Designing a minibinder against a tetratricopeptide repeat protein

The target is a tetratricopeptide repeat protein, or possibly one domain of it: MITCSIWAQSANSHFDKALKKAENGNYKGAIADYNKAISLNSKFVEAYQNRGVAKVKTNDLKGALADFNKTIDLDHFNADAYTGRADVNYKLQKYDDTIEDCTSSIGLNPKDYVAYNLRALAYNKTGEKKKSCKDFSKAIDLGSTSAVKNQATFCK

The starting minibinder: MDEEERKKLKEEFLDQIDEKLDEIDEVELSDEEAKLWKKLINNIRSESDEMRKNLEDFSPSEVEKVLQYAERFLDYLQEEKEEEEKEEQ

Modelled complex:
């Protein structure tokens, strides 16, 4: 009889294979192995999160959104999932939703310069230049090199 | 650690979460700021309520992690308020 421990080990094995494929740029192969990990453990928070990232890389934005939603449902305190959903919302031109998700990520992890840079980009799109440039400055203070370029471009 | 000691530790962490939520409530946020943070504050409060109702379902370390989130969030809000006040002067 198969035990929960055996299923958990099998799910982790598929997850580890997916991670290696994603590291090598094989995002479609990674998604297939994340699917297997999730089929063996339907509450595998990291598998949903990383499948969402891989779906962004393959331009499946609706699929990525669903995966980040599931990640957040399973773990309300996952800052990276909020940043991931914000990235999808930004690509979908949902800038208010981007701001909300970046704000949640910042509250959970205030040193995440990715979320500050992304919120700054969304504030720029909504015409809130002062808030945008404040967030670029914060991202720069935290070590973001992309925010330096963005501040030079948008905050002159 | 025996079962009674684990229970007492979890209750101590929950009491500290309540204290942090009270401090968060005391931060004077504009209506716009309150909207932005409402979901995160509600998530902390809802998780604290769930853990208190079902204390035996959670380890002390799981309860402590929510306390750490509340602590980091309070620190962030206080820093943002201090920066805002400096910009207004």
């Amino acid at each position: 009889m198969i035990t929960c421990s055996i299923w958990a080990q099998s799910a982790n094995s598929h997850f580890d294979k997916a991670l290696k494929k994603a590291e090598n740029g094989n995002y479609k192969g990674a998604i297939a192995d994340y699917n297997k990990a999730i089929s063996l453990n339907s509450k595998f928070v990291e598998a949903y999160q990383n499948r969402g990232v891989a779906k962004v890389k393959t331009n499946d934005l609706k699929g990525a959104l669903a995966d980040f939603n599931k990640t957040i449902d399973l773990d309300h305190f996952n800052a990276d999932a909020y940043t991931g959903r914000a990235d999808v919302n930004y690509k979908l031109q949902k800038y208010d939703d981007t701001i909300e998700d970046c704000t949640s990520s910042i509250g959970l992890n205030p040193k995440d310069y990715v979320a500050y840079n992304l919120r700054a980009l969304a504030y720029n799109k909504t015409g809130e230049k002062k808030k945008s440039c404040k967030d670029f400055s914060k991202a720069i203070d935290l070590g973001s090199t992309s925010a330096v370029k963005n501040q030079a471009t948008f905050c002159k | 650690m025996d079962e009674e000691e684990r229970k007492k530790l979890k209750e101590e962490f929950l009491d500290q979460i309540d204290e942090k939520l009270d401090e968060i409530d005391e931060v004077e946020l504009s209506d716009e700021e309150a909207k932005l943070w409402k979901k995160l504050i509600n998530n902390i409060r809802s998780e604290s309520d769930e853990m208190r109702k079902n204390l035996e379902d959670f380890s002390p370390s799981e309860v402590e992690k929510v306390l750490q989130y509340a602590e980091r969030f309070l620190d962030y809000l206080q820093e943002e308020k201090e920066e805002e006040e400096k910009e207004e002067q």

Every structure and effect described here is computed, and none has been confirmed by experiment.

The first mutant changes Ile44 to Val in the binder's second helix, where the isoleucine rests against the target's Phe77. What does a smaller hydrophobic side chain do here?

Prediction: The mutant ranks about level with the starting sequence, which remains the working design. Its placement on the target is too uncertain to say what the valine touches.

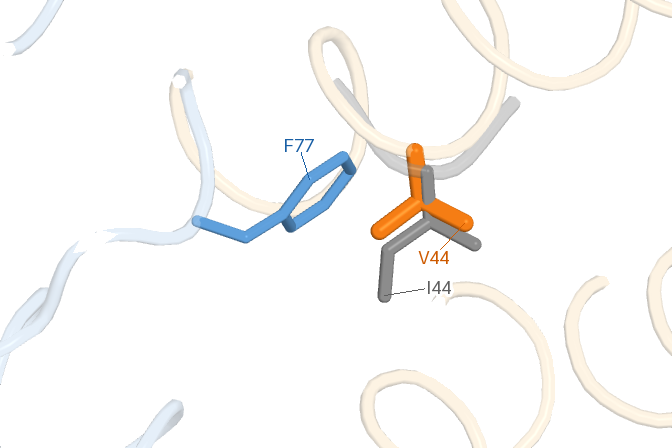
Ile44 to Val beside the target's Phe77, with the old side chain in gray, the new one in orange and target residues in blue. These views use one predicted model apiece and draw its polar contacts as dashes; some don't hold up in repeat predictions, and the text doesn't count them.

The binder's Leu40, in the same helix, lies against the target's Gly107 and Leu108. How does Leu40 to Tyr fare?

Prediction: The substitution is harmless but brings no gain, and it is not kept. The modelled complex is unreliable, so whether the larger ring fits stays open.

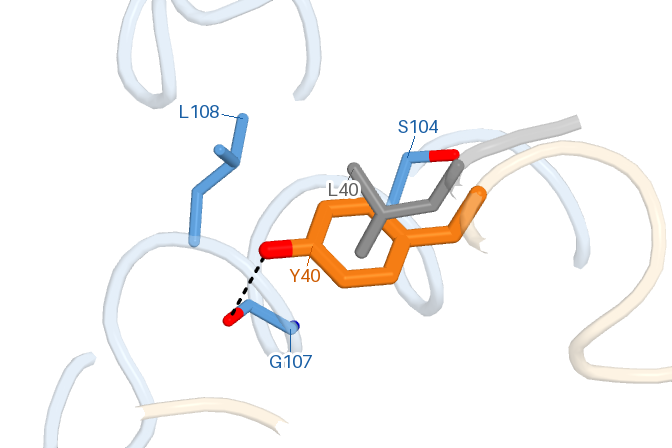
Leu40 to Tyr, with the target's Ser104, Gly107 and Leu108.

In the binder's third helix, Glu87 only grazes the target's Lys134. Does removing its charge, with Glu87 to Gln, matter?

Prediction: The ranking hardly moves, and Glu87 stays. This mutant has no dependable docked arrangement from which to read contacts.

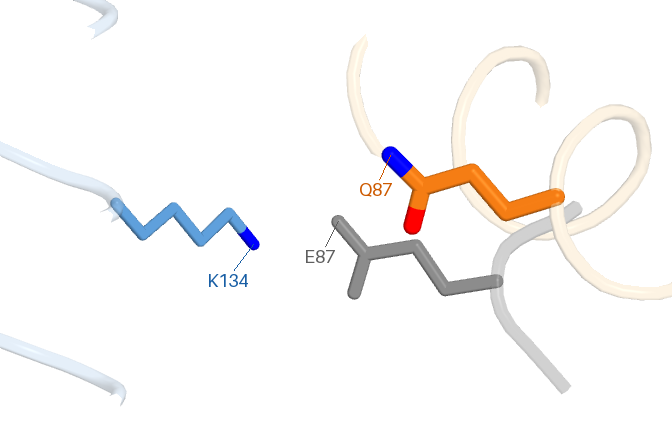
Glu87 to Gln, with the target's Lys134.

The binder's Lys39, in the second helix, sits near another positive charge, the target's Arg85. What comes of Lys39 to Gln?

Prediction: The mutant ranks about the same and is set aside. A neutral side chain might be expected to ease repulsion, but no benefit shows, and the position of the binder is again uncertain.

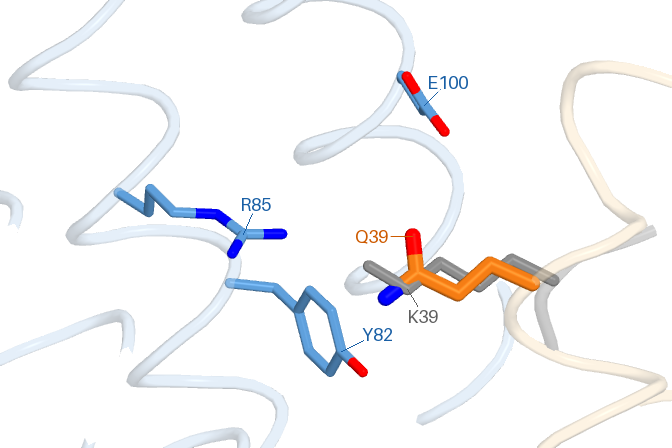
Lys39 to Gln, with the target's Tyr82, Arg85 and Glu100.

Further along that helix, the binder's Glu47 leans on the target's Phe77, a loop residue. What happens when Glu47 to Lys reverses the charge?

Prediction: The substitution is helpful, and this mutant becomes the working design. The lysine also lies against Phe77, so the contacts alone do not explain the gain. Its long carbon chain and positive tip may suit an aromatic ring better than a carboxylate does.

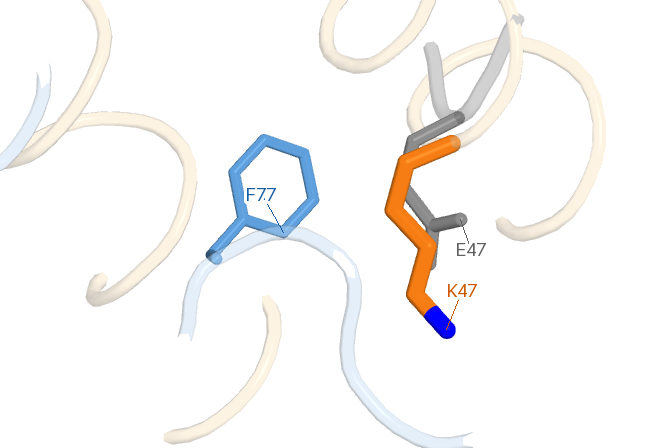
Glu47 to Lys, with the target's Phe77.

With Lys47 in place, the binder's Ile44 still touches the target's Phe77. How does Ile44 to Phe compare?

Prediction: It ranks far higher and is carried forward. Phe44 meets the same target residue, and its broad ring probably covers Phe77 more fully than isoleucine or valine can. Elsewhere, the binder's Arg72 settles against the target's Pro110, binder Glu32 comes near the like-charged target Glu128, and binder Tyr69 loses a hydrogen bond to the Phe77 backbone.

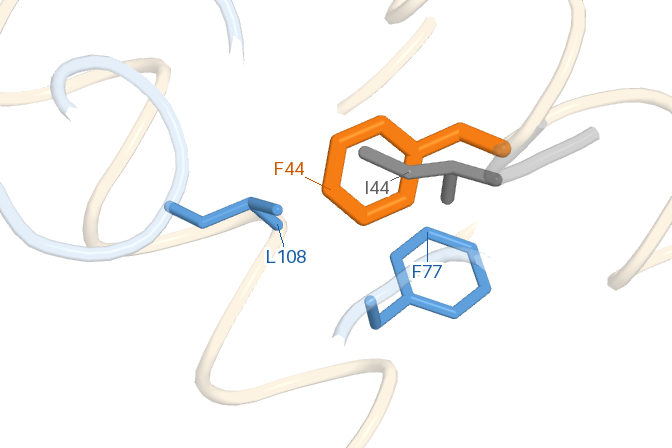
Ile44 to Phe, with the target's Phe77 and Leu108.

The binder's Leu36, in the second helix, contacts the target's Thr103. What is the effect of Leu36 to Asp, which puts a short, charged side chain there?

Prediction: The substitution is harmless, though the working design keeps its leucine. Aspartate only brushes Thr103, which suggests that close packing at this spot contributes little.

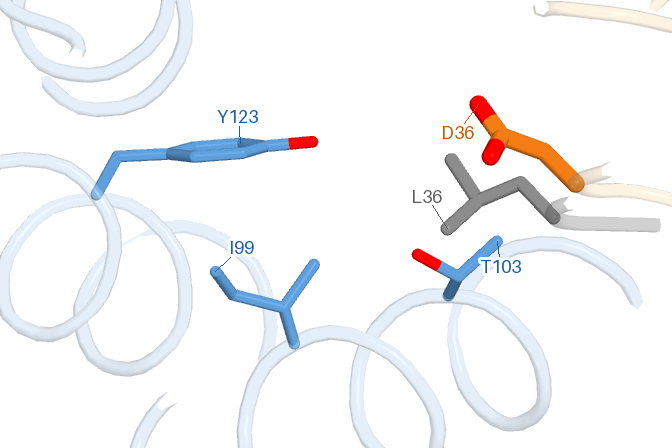
Leu36 to Asp, with the target's Ile99, Thr103 and Tyr123.

Asn43, in the binder's second helix, nestles against the target's His76 and Phe77 and forms a hydrogen bond with its Tyr82. Where does Asn43 to His rank?

Prediction: Lower, so Asn43 stays. Histidine still touches His76 and Phe77, but the bond to Tyr82 is gone. The small amide probably offers a hydrogen-bonding geometry that the bulkier ring cannot reproduce.

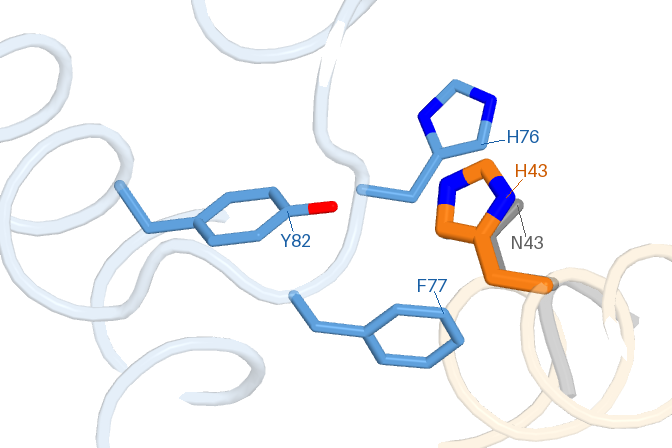
Asn43 to His, with the target's His76, Phe77 and Tyr82.

From the binder's third helix, Arg72 hydrogen bonds to the backbone of the target's Leu108 and lies along its Pro110. What follows from Arg72 to Asn?

Prediction: The substitution is harmful and is dropped. Asparagine makes no lasting contact with the target, most likely because it is too short to span the gap.

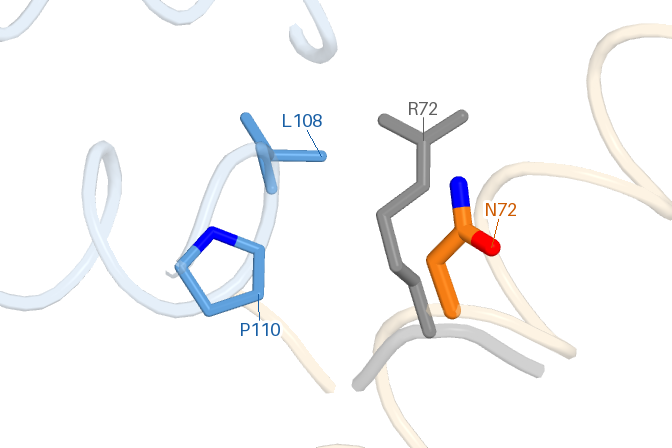
Arg72 to Asn, with the target's Leu108 and Pro110.

The binder's Leu40 still covers the target's Gly107 and Leu108. How does the polar substitution Leu40 to Asn do?

Prediction: This mutant ranks lower, and leucine is retained. Asparagine forms a hydrogen bond to the backbone of the target's Ser104, and the binder's Trp37 picks up a contact with target Ile106, but the packing at position 40 is lost. Glycine leaves an exposed patch on the target's helix, and a hydrogen bond nearby seems a poor trade for nonpolar cover.

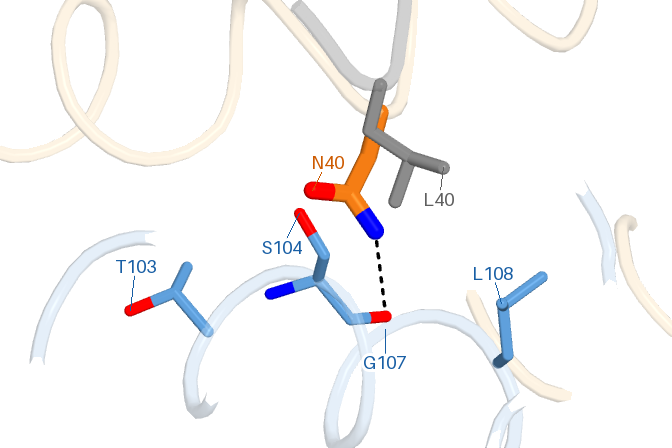
Leu40 to Asn, with the target's Thr103, Ser104, Gly107 and Leu108.

Glu83, in the binder's third helix, has no consistent partner on the target. Does Glu83 to Arg change anything?

Prediction: The ranking is essentially unchanged, and the working design stays as it is. The arginine sits near the target's positive Lys134, while the binder's Glu84 gains a salt bridge to that lysine. The repulsion and the attraction may offset each other.

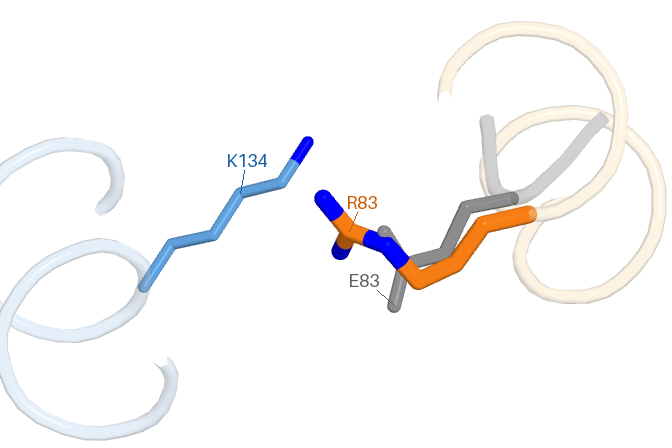
Glu83 to Arg, with the target's Lys134.

The binder's Tyr69, also in the third helix, presses against the target's Phe77 and Leu108. What does Tyr69 to Ser do?

Prediction: It is harmful, so Tyr69 remains. Serine scarcely reaches either residue. It keeps a hydroxyl group, which suggests that the tyrosine's value lies in the size and reach of its ring across these hydrophobic side chains.

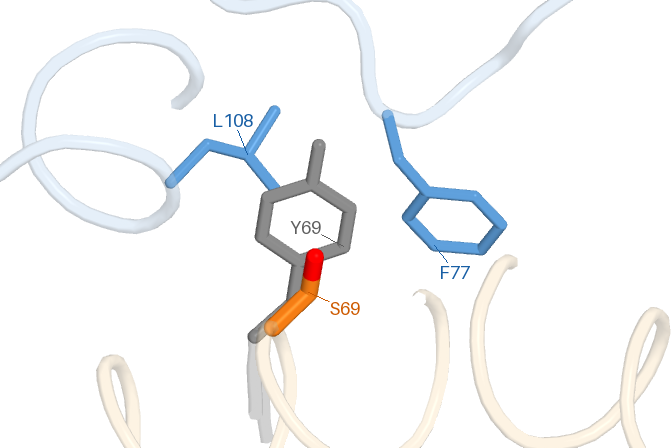
Tyr69 to Ser, with the target's Phe77 and Leu108.

In the binder's second helix, Glu32 forms a salt bridge with the target's Lys131 while lying near its negative Glu128. How does Glu32 to Ile turn out?

Prediction: The mutant ranks lower and is not adopted. Isoleucine finds no stable contact with the target. The salt bridge apparently outweighs any repulsion from Glu128.

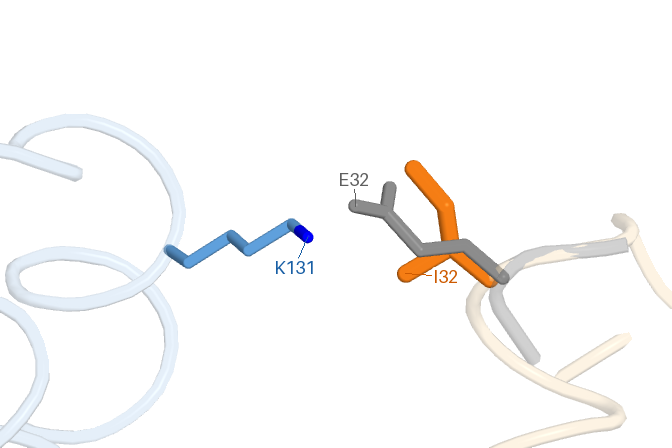
Glu32 to Ile, with the target's Lys131.

The binder's Tyr76, in the third helix, rests on the target's Ile106 and Pro110. What is the result of Tyr76 to Arg?

Prediction: The substitution is harmful, and the tyrosine is kept. Arginine holds both contacts and adds a hydrogen bond to the target's Tyr116, but brings its charge near target Lys138. The binder's Glu83 gains a salt bridge to that lysine, while binder Arg72 loses its bond to the target's Leu108 backbone. Despite the added polar contacts, a neutral ring seems better suited to this nonpolar spot with a positive neighbour.

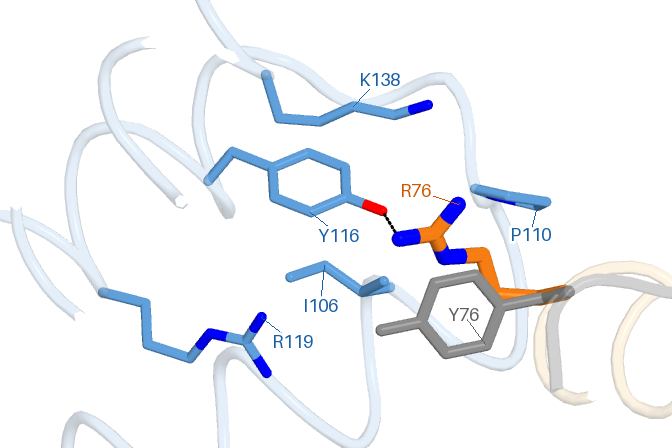
Tyr76 to Arg, with the target's Ile106, Pro110, Tyr116, Arg119 and Lys138.

Back in the second helix, the binder's Leu36 sits against the target's Thr103. What about Leu36 to Thr?

Prediction: The mutant ranks level with the working design and does not replace it. Threonine makes only a glancing contact with Thr103, and the binder's Glu32 is no longer close to target Glu128. Together with the aspartate mutant, this points to a tolerant position.

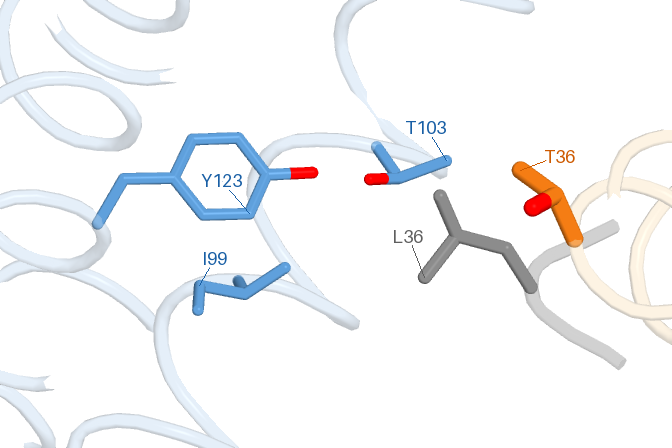
Leu36 to Thr, with the target's Ile99, Thr103 and Tyr123.

Glu80, in the binder's third helix, forms a salt bridge with the target's Lys134. How is Glu80 to Gly received?

Prediction: It ranks lower, and Glu80 stays. Glycine has no side chain to hold the target. The lost salt bridge is a likely cause, though glycine also tends to loosen helices, and this mutant cannot separate those effects.

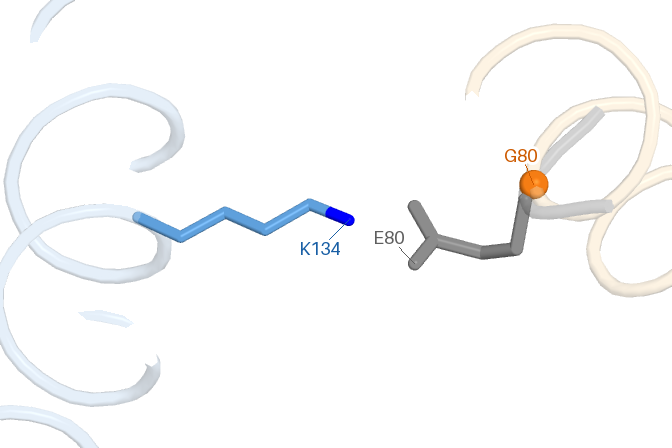
Glu80 to Gly, with the target's Lys134.

Glutamine is polar like asparagine, but longer. What does Leu40 to Gln do where the binder's leucine meets the target's Gly107 and Leu108?

Prediction: The substitution is very harmful and is discarded. Glutamine touches Leu108 but no longer covers Gly107, and the binder's Arg72 loses its hydrogen bond to the Leu108 backbone. Both amides rank below leucine, whereas tyrosine made little difference in an earlier, uncertain complex, so the site probably wants a largely nonpolar side chain.

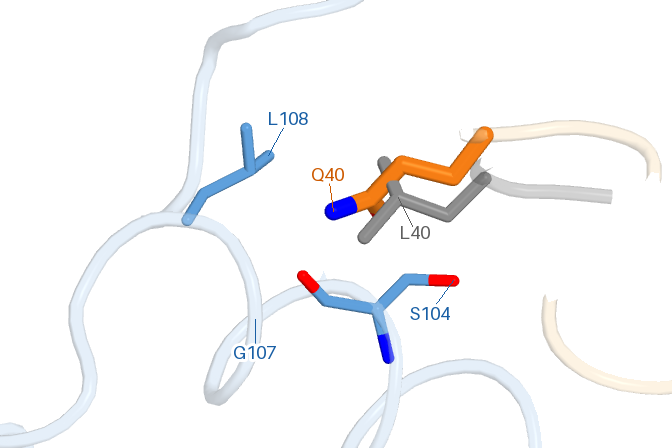
Leu40 to Gln, with the target's Ser104, Gly107 and Leu108.

The binder's Trp37, in the second helix, lies across the target's Thr103 and Gly107. What happens with Trp37 to Asn?

Prediction: The substitution is helpful, and the mutant becomes the working design. Asparagine only skims Thr103. The binder's Leu36 gains a contact with target Ile99, and binder Lys39 is no longer near target Arg85, but binder Arg72 lets go of target Leu108 and Pro110. Removing the bulky ring may let the helix seat differently, although the contacts do not clearly account for the gain.

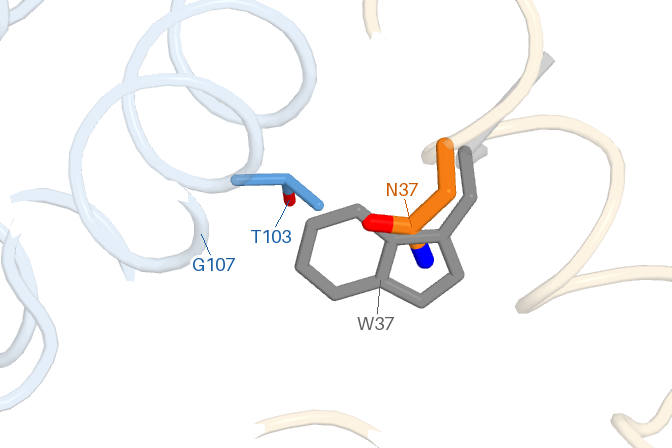
Trp37 to Asn, with the target's Thr103 and Gly107.

The best design overall carries Glu47 to Lys, Ile44 to Phe and Trp37 to Asn. It ranks far higher than the start, and its interface is predicted with confidence.

Its sequence: MDEEERKKLKEEFLDQIDEKLDEIDEVELSDEEAKLNKKLINNFRSKSDEMRKNLEDFSPSEVEKVLQYAERFLDYLQEEKEEEEKEEQ

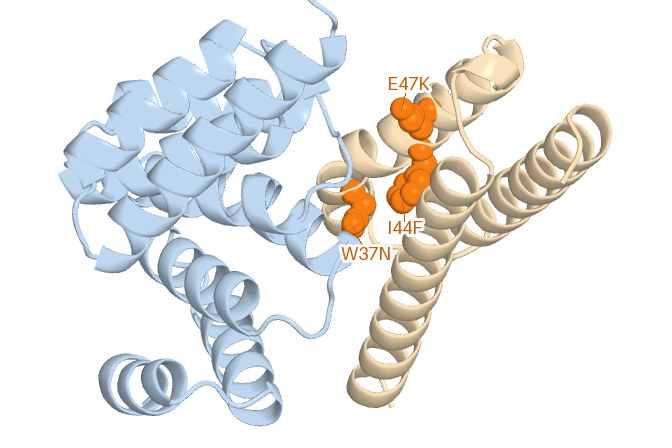
The final complex, with the target in pale blue, the binder in pale orange and the side chains that differ from the start as orange spheres.

The predictions favor a binder that covers the target's Phe77 and the neighbouring patch around Gly107 and Leu108. On the binder, that means an aromatic ring at position 44, lysine over glutamate at 47, leucine at 40 and a large ring at 69. Binder Tyr76 extends the cover to the target's Ile106 and Pro110. Binder Phe73 also lies on Gly107, though it was never varied.

Around this core, the predictions favor binder Asn43 for its hydrogen bond to target Tyr82, and binder Glu32 for its salt bridge to target Lys131. In the final model, binder Lys39 also pairs with target Glu100, and binder Glu87 with target Lys134. The binder's Arg72 and Glu80 are worth keeping because replacing them lowered the rank, although their earlier contacts are absent from the final model. Binder positions 36 and 83 appear more forgiving.

The binder choices predicted to be harmful are amides at 40, histidine at 43, arginine at 76, isoleucine at 32, and the shorter replacements tried at 69, 72 and 80. Bulk is not favored everywhere, since asparagine ranks above tryptophan at 37, and a new hydrogen bond does not appear to make up for lost nonpolar cover over the target's Gly107 and Leu108.